Ranking minibinder variants against a DUF1569 protein

The target is a DUF1569 domain-containing protein, and the sequence shown may be one domain of it. Its binding site combines helical and loop surfaces rich in aromatic and aliphatic side chains, along with a few positive charges.

Target sequence: MQIDKLINAINNVKKDTKPKWGRMNSSQMLWHCNKFVIFYLNEKNYSPNYMTYIFGSLHLFFLRYILRWNYDKYPKNTPTFKFFNAERSSNLIFEDEQKKLIEVLEKVNDYKEKYLINTFHGKVDNWTLKEVVSGHTAFHLNQFGVY

Starting 94-residue minibinder: MSKKEAKKELKRIMGGVALFEVALKFLIIDYKSGKMDKDFSEDFFQMHFGLAKALLEEVKKELKEAKDKDDKKTYKKGIKILKKLIKEAEKANQ

A model of the two together, with the target as the first chain:
């Protein structure tokens, strides 16, 4: 888990970089990763619900204990939460999305609180936050051949 | 891989199969009820459907690498469970 290495890889993404699989372009991938981090940091103050506590925690168990944080094993082309579904993005400016993602990843890298509560995984510790975010971003950077 | 490590992997993988059998069966029932329109319920169903497919591939990998005959039998049971579960989720998703 090294967020600095991800930031370096993001700087190597180009507007016309093509994915190895899937339907996103590079601007959409950057947007998608940024929206995931914003959702995960819970800056919109969504409250956890019973689905979070039962199935969000199970998803986290799967990442932690079944996949053991190996982003290479993440399922490809799986539907995502509607909040960060790239099909909902429009009028993206590549350089803006690149800058936004770097900034939010630096925010995660500098995150100091011991715990975070979000609507996806519930209560997670600082290490888990960084591992989830870095794994998701690494998966998509690998999808675009820059990580 | 040592015998101890192989048994650890077996417990890890098959624990996941057992948890997903319970969880996804619940999500399938909830999805079929037609009340999955708020609080990310549909998102969680679709996500766990995808994870079950990923777990199936992981169990198939473990079966190929397993050397103990009893371990192989256990992984084969896990594959049968996951294939049936995935079929049920596919029907519900249609």
């Amino acid at each position: 888990m090294q967020i600095d290495k991800l930031i370096n890889a993001i700087n190597n993404v180009k507007k016309d970089t093509k994915p190895k699989w899937g339907r996103m372009n590079s601007s959409q991938m950057l947007w998608h990763c940024n929206k995931f981090v914003i959702f995960y940091l819970n800056e919109k103050n969504y409250s956890p619900n019973y689905m979070t506590y039962i199935f969000g925690s199970l998803h986290l168990f799967f990442l932690r204990y079944i996949l053991r944080w190996n982003y290479d094993k993440y399922p490809k082309n799986t539907p995502t939460f509607k909040f960060f579904n790239a099909e909902r993005s429009s009028n993206l400016i590549f350089e803006d999305e690149q800058k936004k993602l770097i900034e939010v990843l630096e925010k995660v890298n500098d995150y100091k609180e011991k715990y975070l509560i979000n609507t996806f995984h519930g209560k997670v510790d600082n290490w888990t936050l960084k591992e989830v975010v870095s794994g998701h971003t690494a998966f998509h950077l690998n999808q675009f051949g820059v990580y | 891989m040592s015998k101890k490590e192989a048994k650890k992997e077996l417990k890890r993988i098959m624990g996941g199969v057992a948890l997903f059998e319970v969880a996804l069966k619940f999500l399938i029932i909830d999805y079929k009820s037609g009340k999955m329109d708020k609080d990310f319920s549909e998102d969680f169903f679709q996500m766990h459907f995808g994870l079950a497919k990923a777990l199936l591939e992981e169990v198939k990998k473990e079966l190929k690498e397993a050397k103990d005959k009893d371990d192989k039998k256990t992984y084969k049971k896990g594959i049968k469970i996951l294939k049936k579960l995935i079929k049920e989720a596919e029907k519900a998703n249609q």

All structures and binding effects here are computed predictions, not laboratory measurements.

The binder's first two helices lie against target F55, L58 and F62, and helix 2 also reaches the target loops carrying F81 and F120. Acidic binder residues pair with target R68, K73 and K82. Each step makes one or more swaps in the incumbent, the best binder so far, and is judged against it.

1. D70->E ranks about the same, so the starting design remains the incumbent. This helix 3 position makes no steady target contact with either acidic side chain.

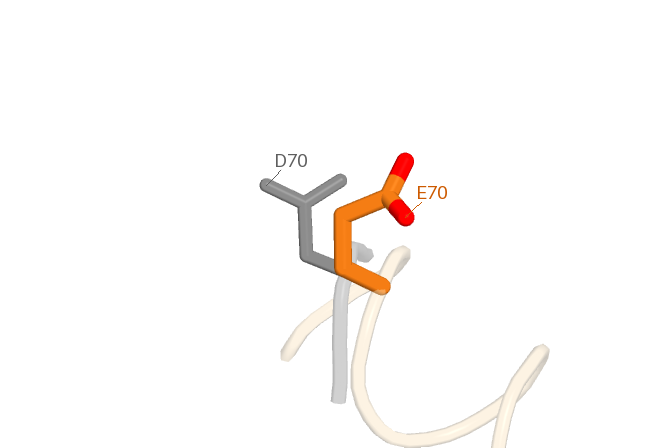
D70->E, with no target residue near enough to draw; close-ups show old side chains in gray, new ones in orange and target residues in blue. Here and below, any dashes link polar atoms that lie close in one sampled model; only those that persist from model to model count as bonds in the text.

2. A23->I in helix 1 and F44->N in helix 2 together rank worse. Binder A23 touches target F55, while F44 nestles among target M51, T52, F55, G56, F81 and F120. The variant cannot be placed reliably. Trading that ring for a small polar amide is a plausible cause, but neither swap is isolated.

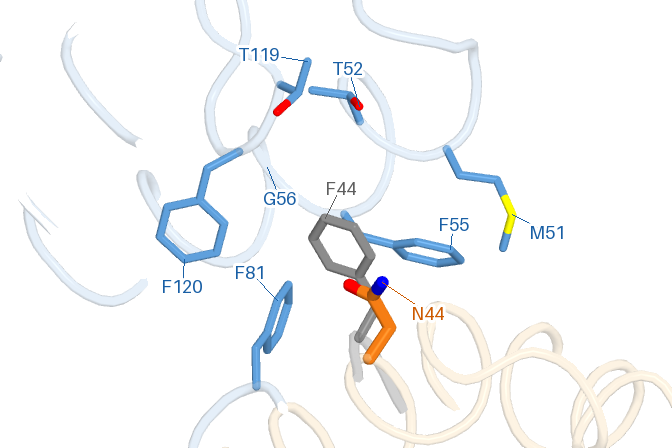
F44->N among target M51, T52, F55, F81 and F120.

3. L19->W, in helix 1, is predicted to diminish binding. Leucine rests against target L58 and F61; with tryptophan, the binder's placement becomes uncertain. The double ring may be too bulky here.

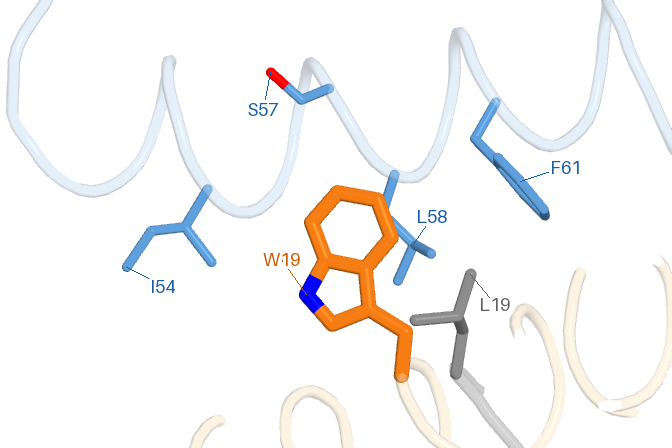
L19->W beside target L58 and F61.

4. R12->P, in helix 1, is inferior by the score. Arginine hydrogen-bonds to the backbone of target Y65 and I66, whereas the variant has no dependable docking arrangement. Proline cannot donate those bonds and tends to distort helices, and either could contribute.

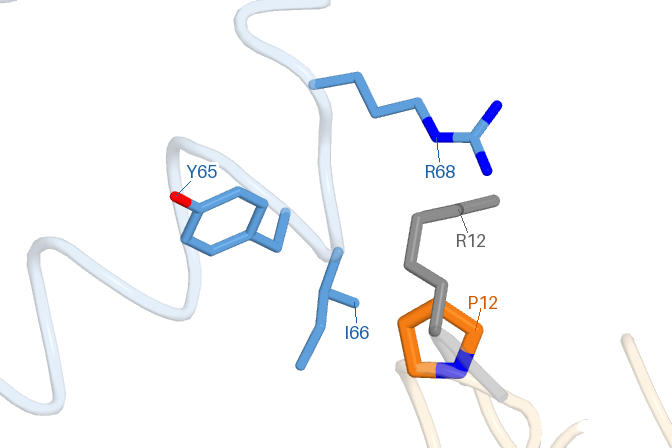
R12->P near target Y65, I66 and R68.

5. F20->L, in helix 1, brings a large predicted gain and becomes the incumbent. Phenylalanine meets target L58 and F62, while leucine keeps only F62. Binder R12 and F44 also shed some packing, so the contacts alone do not explain the gain. Perhaps a smaller hydrophobic group lets the helix sit more comfortably.

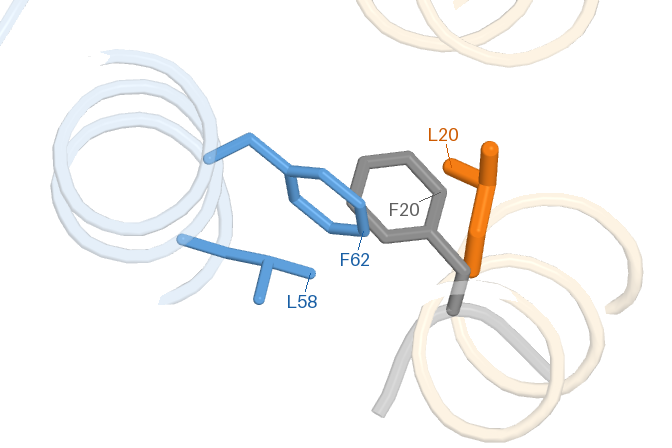
F20->L with target L58 and F62.

6. With G16->M in helix 1, predicted binding is much weaker. Glycine only grazes target F62 and I66. Methionine presses against both, plus L58 and F61, but binder L20 loses target F62 and binder R12 loses its hydrogen bond to target I66. The added bulk probably disturbs a close fit.

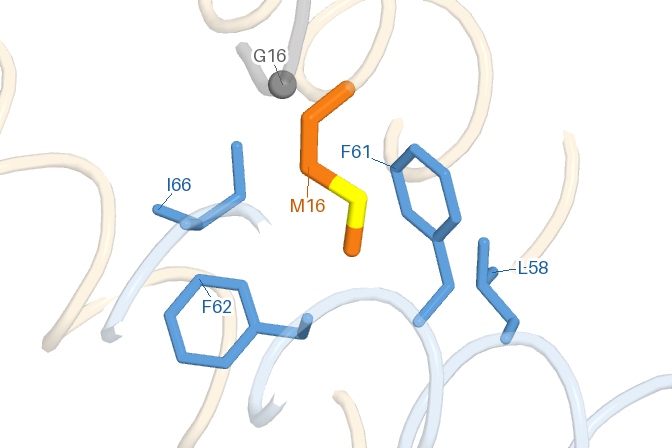
G16->M among target L58, F61, F62 and I66.

7. S41->F, in helix 2, ranks far worse. Both side chains contact target M51, so the ring finds no new partner, and binder F40 loses target T119. Crowding by the large, rigid ring is one possible reading.

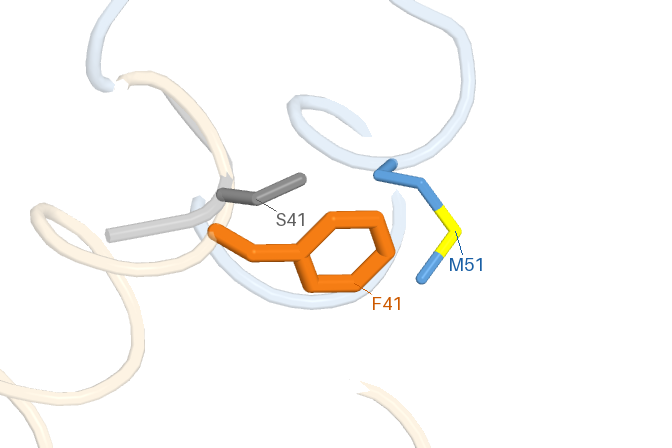
S41->F beside target M51.

8. L20->R, in helix 1, gives a large predicted loss. Leucine's contact with target F62 gives way to a complex that cannot be modelled confidently. A charge is likely costly to bury against this oily surface.

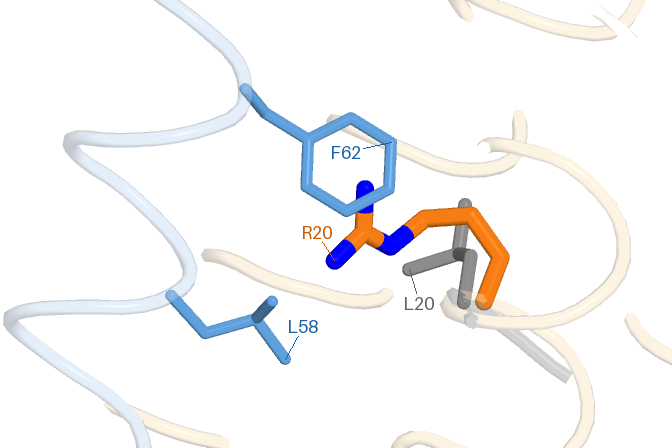
L20->R laid onto the earlier design's pose, with target L58 and F62.

9. D43->M, in helix 2, is predicted to boost binding and joins L20 in the incumbent. Aspartate touches target F81, while methionine reaches F39, F81 and F120. A flexible nonpolar chain appears to suit this aromatic cluster, even though binder E42 gives up its salt bridge to target K82.

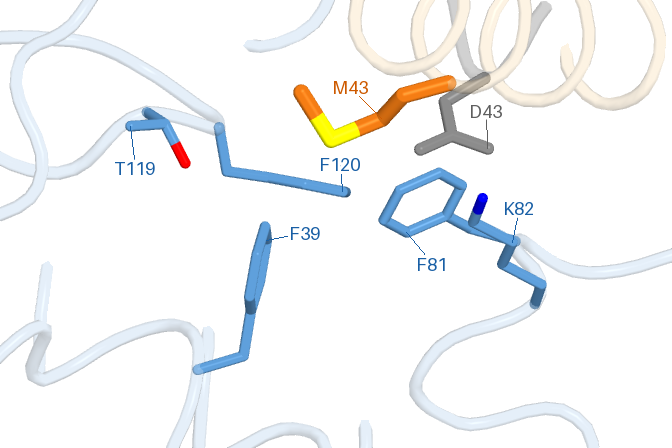
D43->M with target F39, F81, K82 and F120.

10. F40->M, in helix 2, leaves predicted binding essentially unchanged and is not kept. The ring lies along target P48, N49 and T119; methionine retains only T119. The other contacts thus seem dispensable.

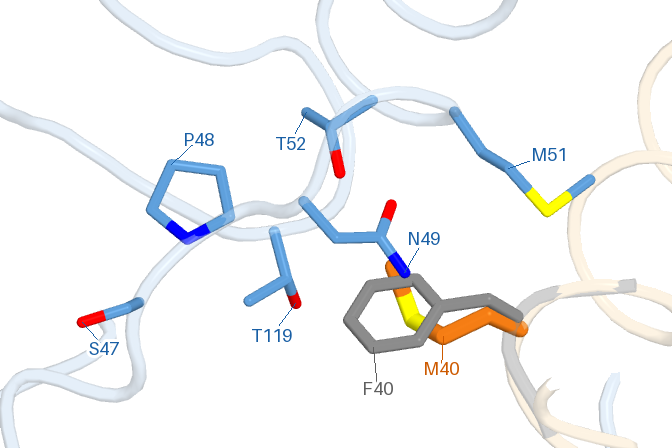
F40->M near target P48, N49 and T119.

11. D30->L, in helix 1, ranks about level with the incumbent, which stays. Aspartate scarcely reaches target M51, whereas leucine settles against F55. Binder L19 and S41 gain contacts while A23 and Q46 lose some, so the changes may cancel.

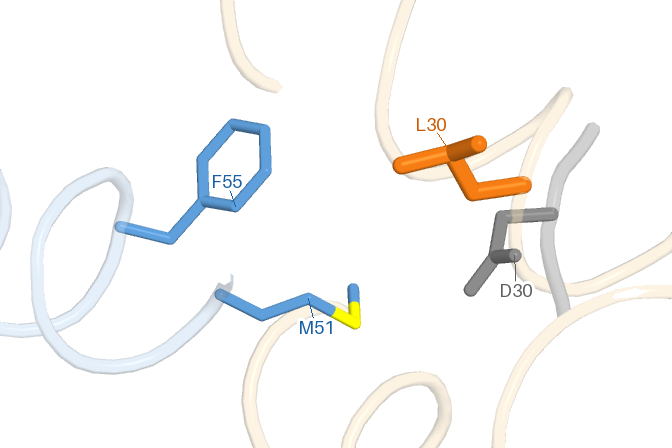
D30->L beside target M51 and F55.

12. S41->I and E58->I, both in helix 2, make no clear difference to the ranking and are set aside. Binder I41 leans on target M51, which serine now only brushes. Binder I58 still touches target K73 but cannot form glutamate's salt bridge. The effects could be small or offsetting.

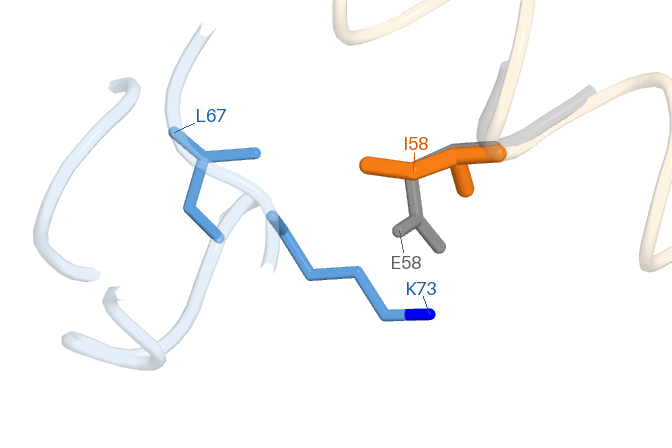
E58->I with target L67 and K73.

13. F26->W, in helix 1, is far inferior by the score. Phenylalanine contacts target F55, and tryptophan adds N49 and M51. However, the binder shifts: its L27 leaves target F55 and its M36 leaves target Y50. Accommodating the larger ring seems to unsettle the wider interface.

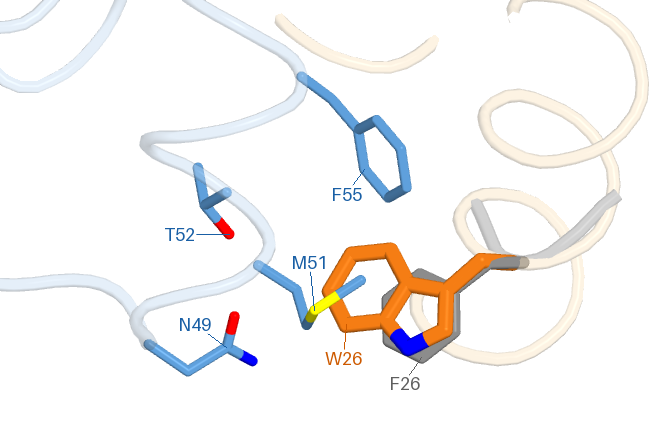
F26->W with target N49, M51 and F55, the old binder laid onto the new pose.

14. After E58->R in helix 2, predicted binding is about the same, and the incumbent holds. Glutamate forms a salt bridge with target K73, while arginine merely skims target I66 and L67. Tolerance of a charge reversal suggests that the bridge contributes little.

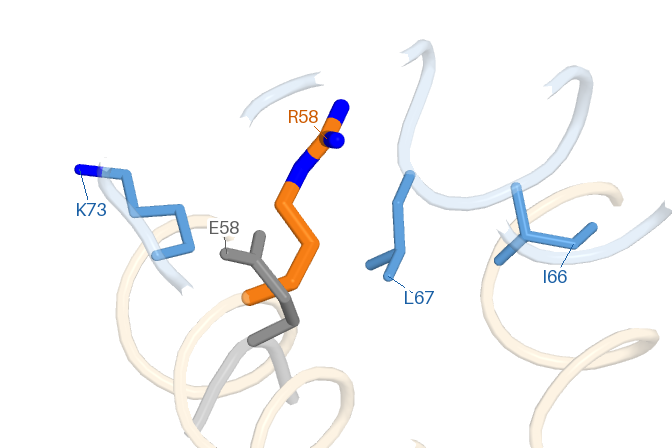
E58->R near target I66, L67 and K73.

15. H48->F, in helix 2, yields neither a clear predicted gain nor a loss and is not adopted. Histidine touches target F55 and hydrogen-bonds to its backbone. Phenylalanine forfeits that bond but spreads across target F55, L58 and H59, which may compensate.

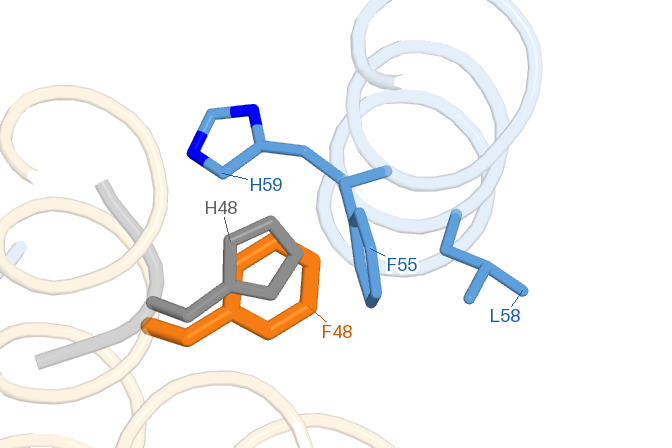
H48->F with target F55, L58 and H59.

16. A23->L in helix 1 and F40->L in helix 2 together rank far worse. Binder L23 adds target L58 to alanine's contact with F55. Binder L40 keeps target N49 but loses P48 and T119. Since position 40 tolerates methionine, crowding at 23 is a reasonable suspicion, though this pair cannot settle it.

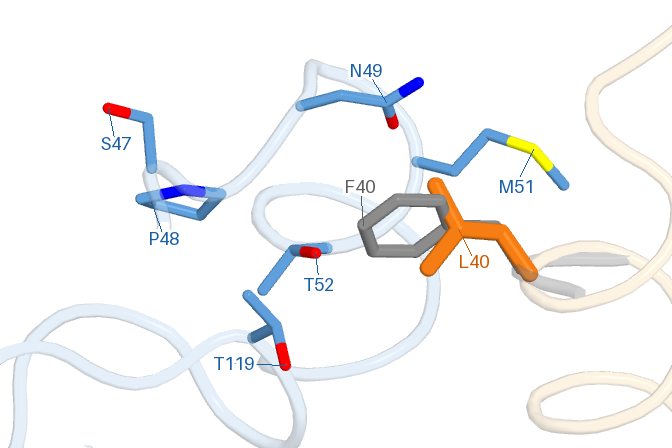
F40->L near target P48, N49 and T119.

17. D30->L in helix 1 and M36->E in the following loop rank better, and both enter the incumbent. Binder L30 again trades a glancing contact with target M51 for packing against F55. Binder M36 lies against target Y50 and M51; glutamate keeps Y50 and adds a hydrogen bond to it. Because D30->L alone is neutral in step 11, the predicted gain seems to need E36, possibly in cooperation with L30.

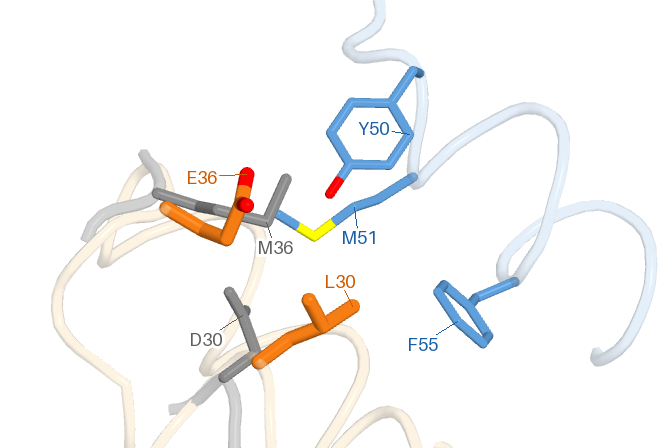
M36->E and D30->L with target Y50, M51 and F55.

18. L55->F and E58->Q, both in helix 2, roughly tie with the incumbent and are not retained. Binder F55 engages target F62, I66 and L67, where leucine makes little contact. Binder Q58 stays against target K73 without the salt bridge, and binder L51 loses target H59. Any benefit from the ring may be small or offset.

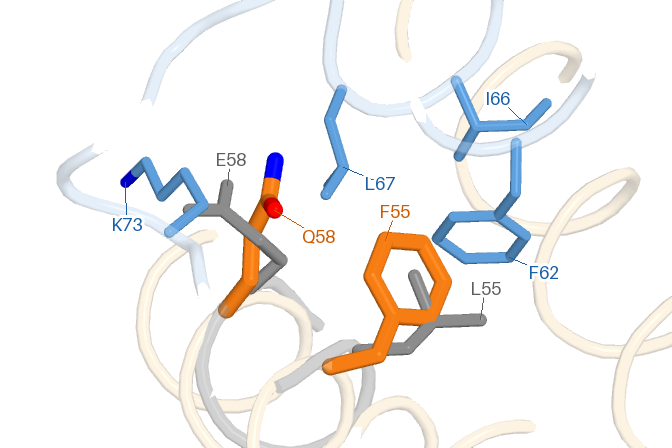
L55->F and E58->Q with target F62, I66, L67 and K73.

The best design overall comes from step 17 and carries F20->L, D30->L, M36->E and D43->M. It ranks far better than the start, and its interface is predicted with confidence.

Final sequence: MSKKEAKKELKRIMGGVALLEVALKFLIILYKSGKEDKDFSEMFFQMHFGLAKALLEEVKKELKEAKDKDDKKTYKKGIKILKKLIKEAEKANQ

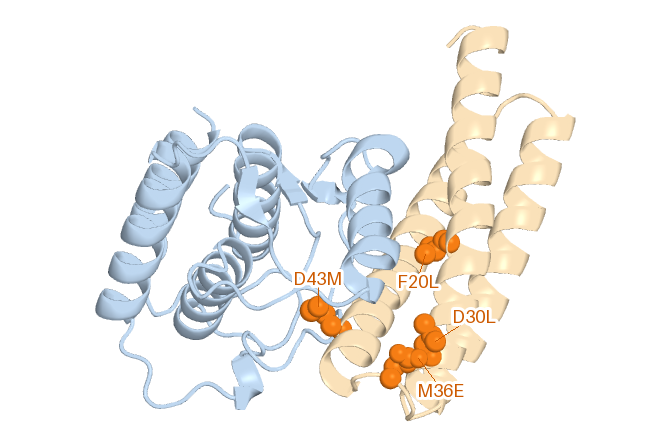
The final complex, with the target pale blue, the binder pale orange and side chains that differ from the start as orange spheres.

The predictions favor a hydrophobic binder face whose side chains are sized to fit. On helix 1, that means leucines at 19 and 20 against the target's L58, F61 and F62 patch, with binder A23 and L27 against target F55. On helix 2, binder F44 covers the surface around target M51 and F55, and methionine at 43 reaches target F39, F81 and F120. The favored polar groups have specific partners: binder R12 bonds to the target backbone at I66, and binder E36, tested only alongside L30, bonds to target Y50. Binder position 58 tolerates varied chemistry, 48 accepts phenylalanine and 40 accepts methionine.

The predictions disfavor methionine in place of binder G16, tryptophan at 19 or 26, phenylalanine at 20 or 41, arginine at 20 and proline at 12. Enlarging binder A23 or making F44 polar also looks risky, although that evidence comes only from paired swaps. Against this target, extra contacts do not by themselves bring stronger predicted binding, so judge each side chain by what its neighbors lose as well as by what it touches.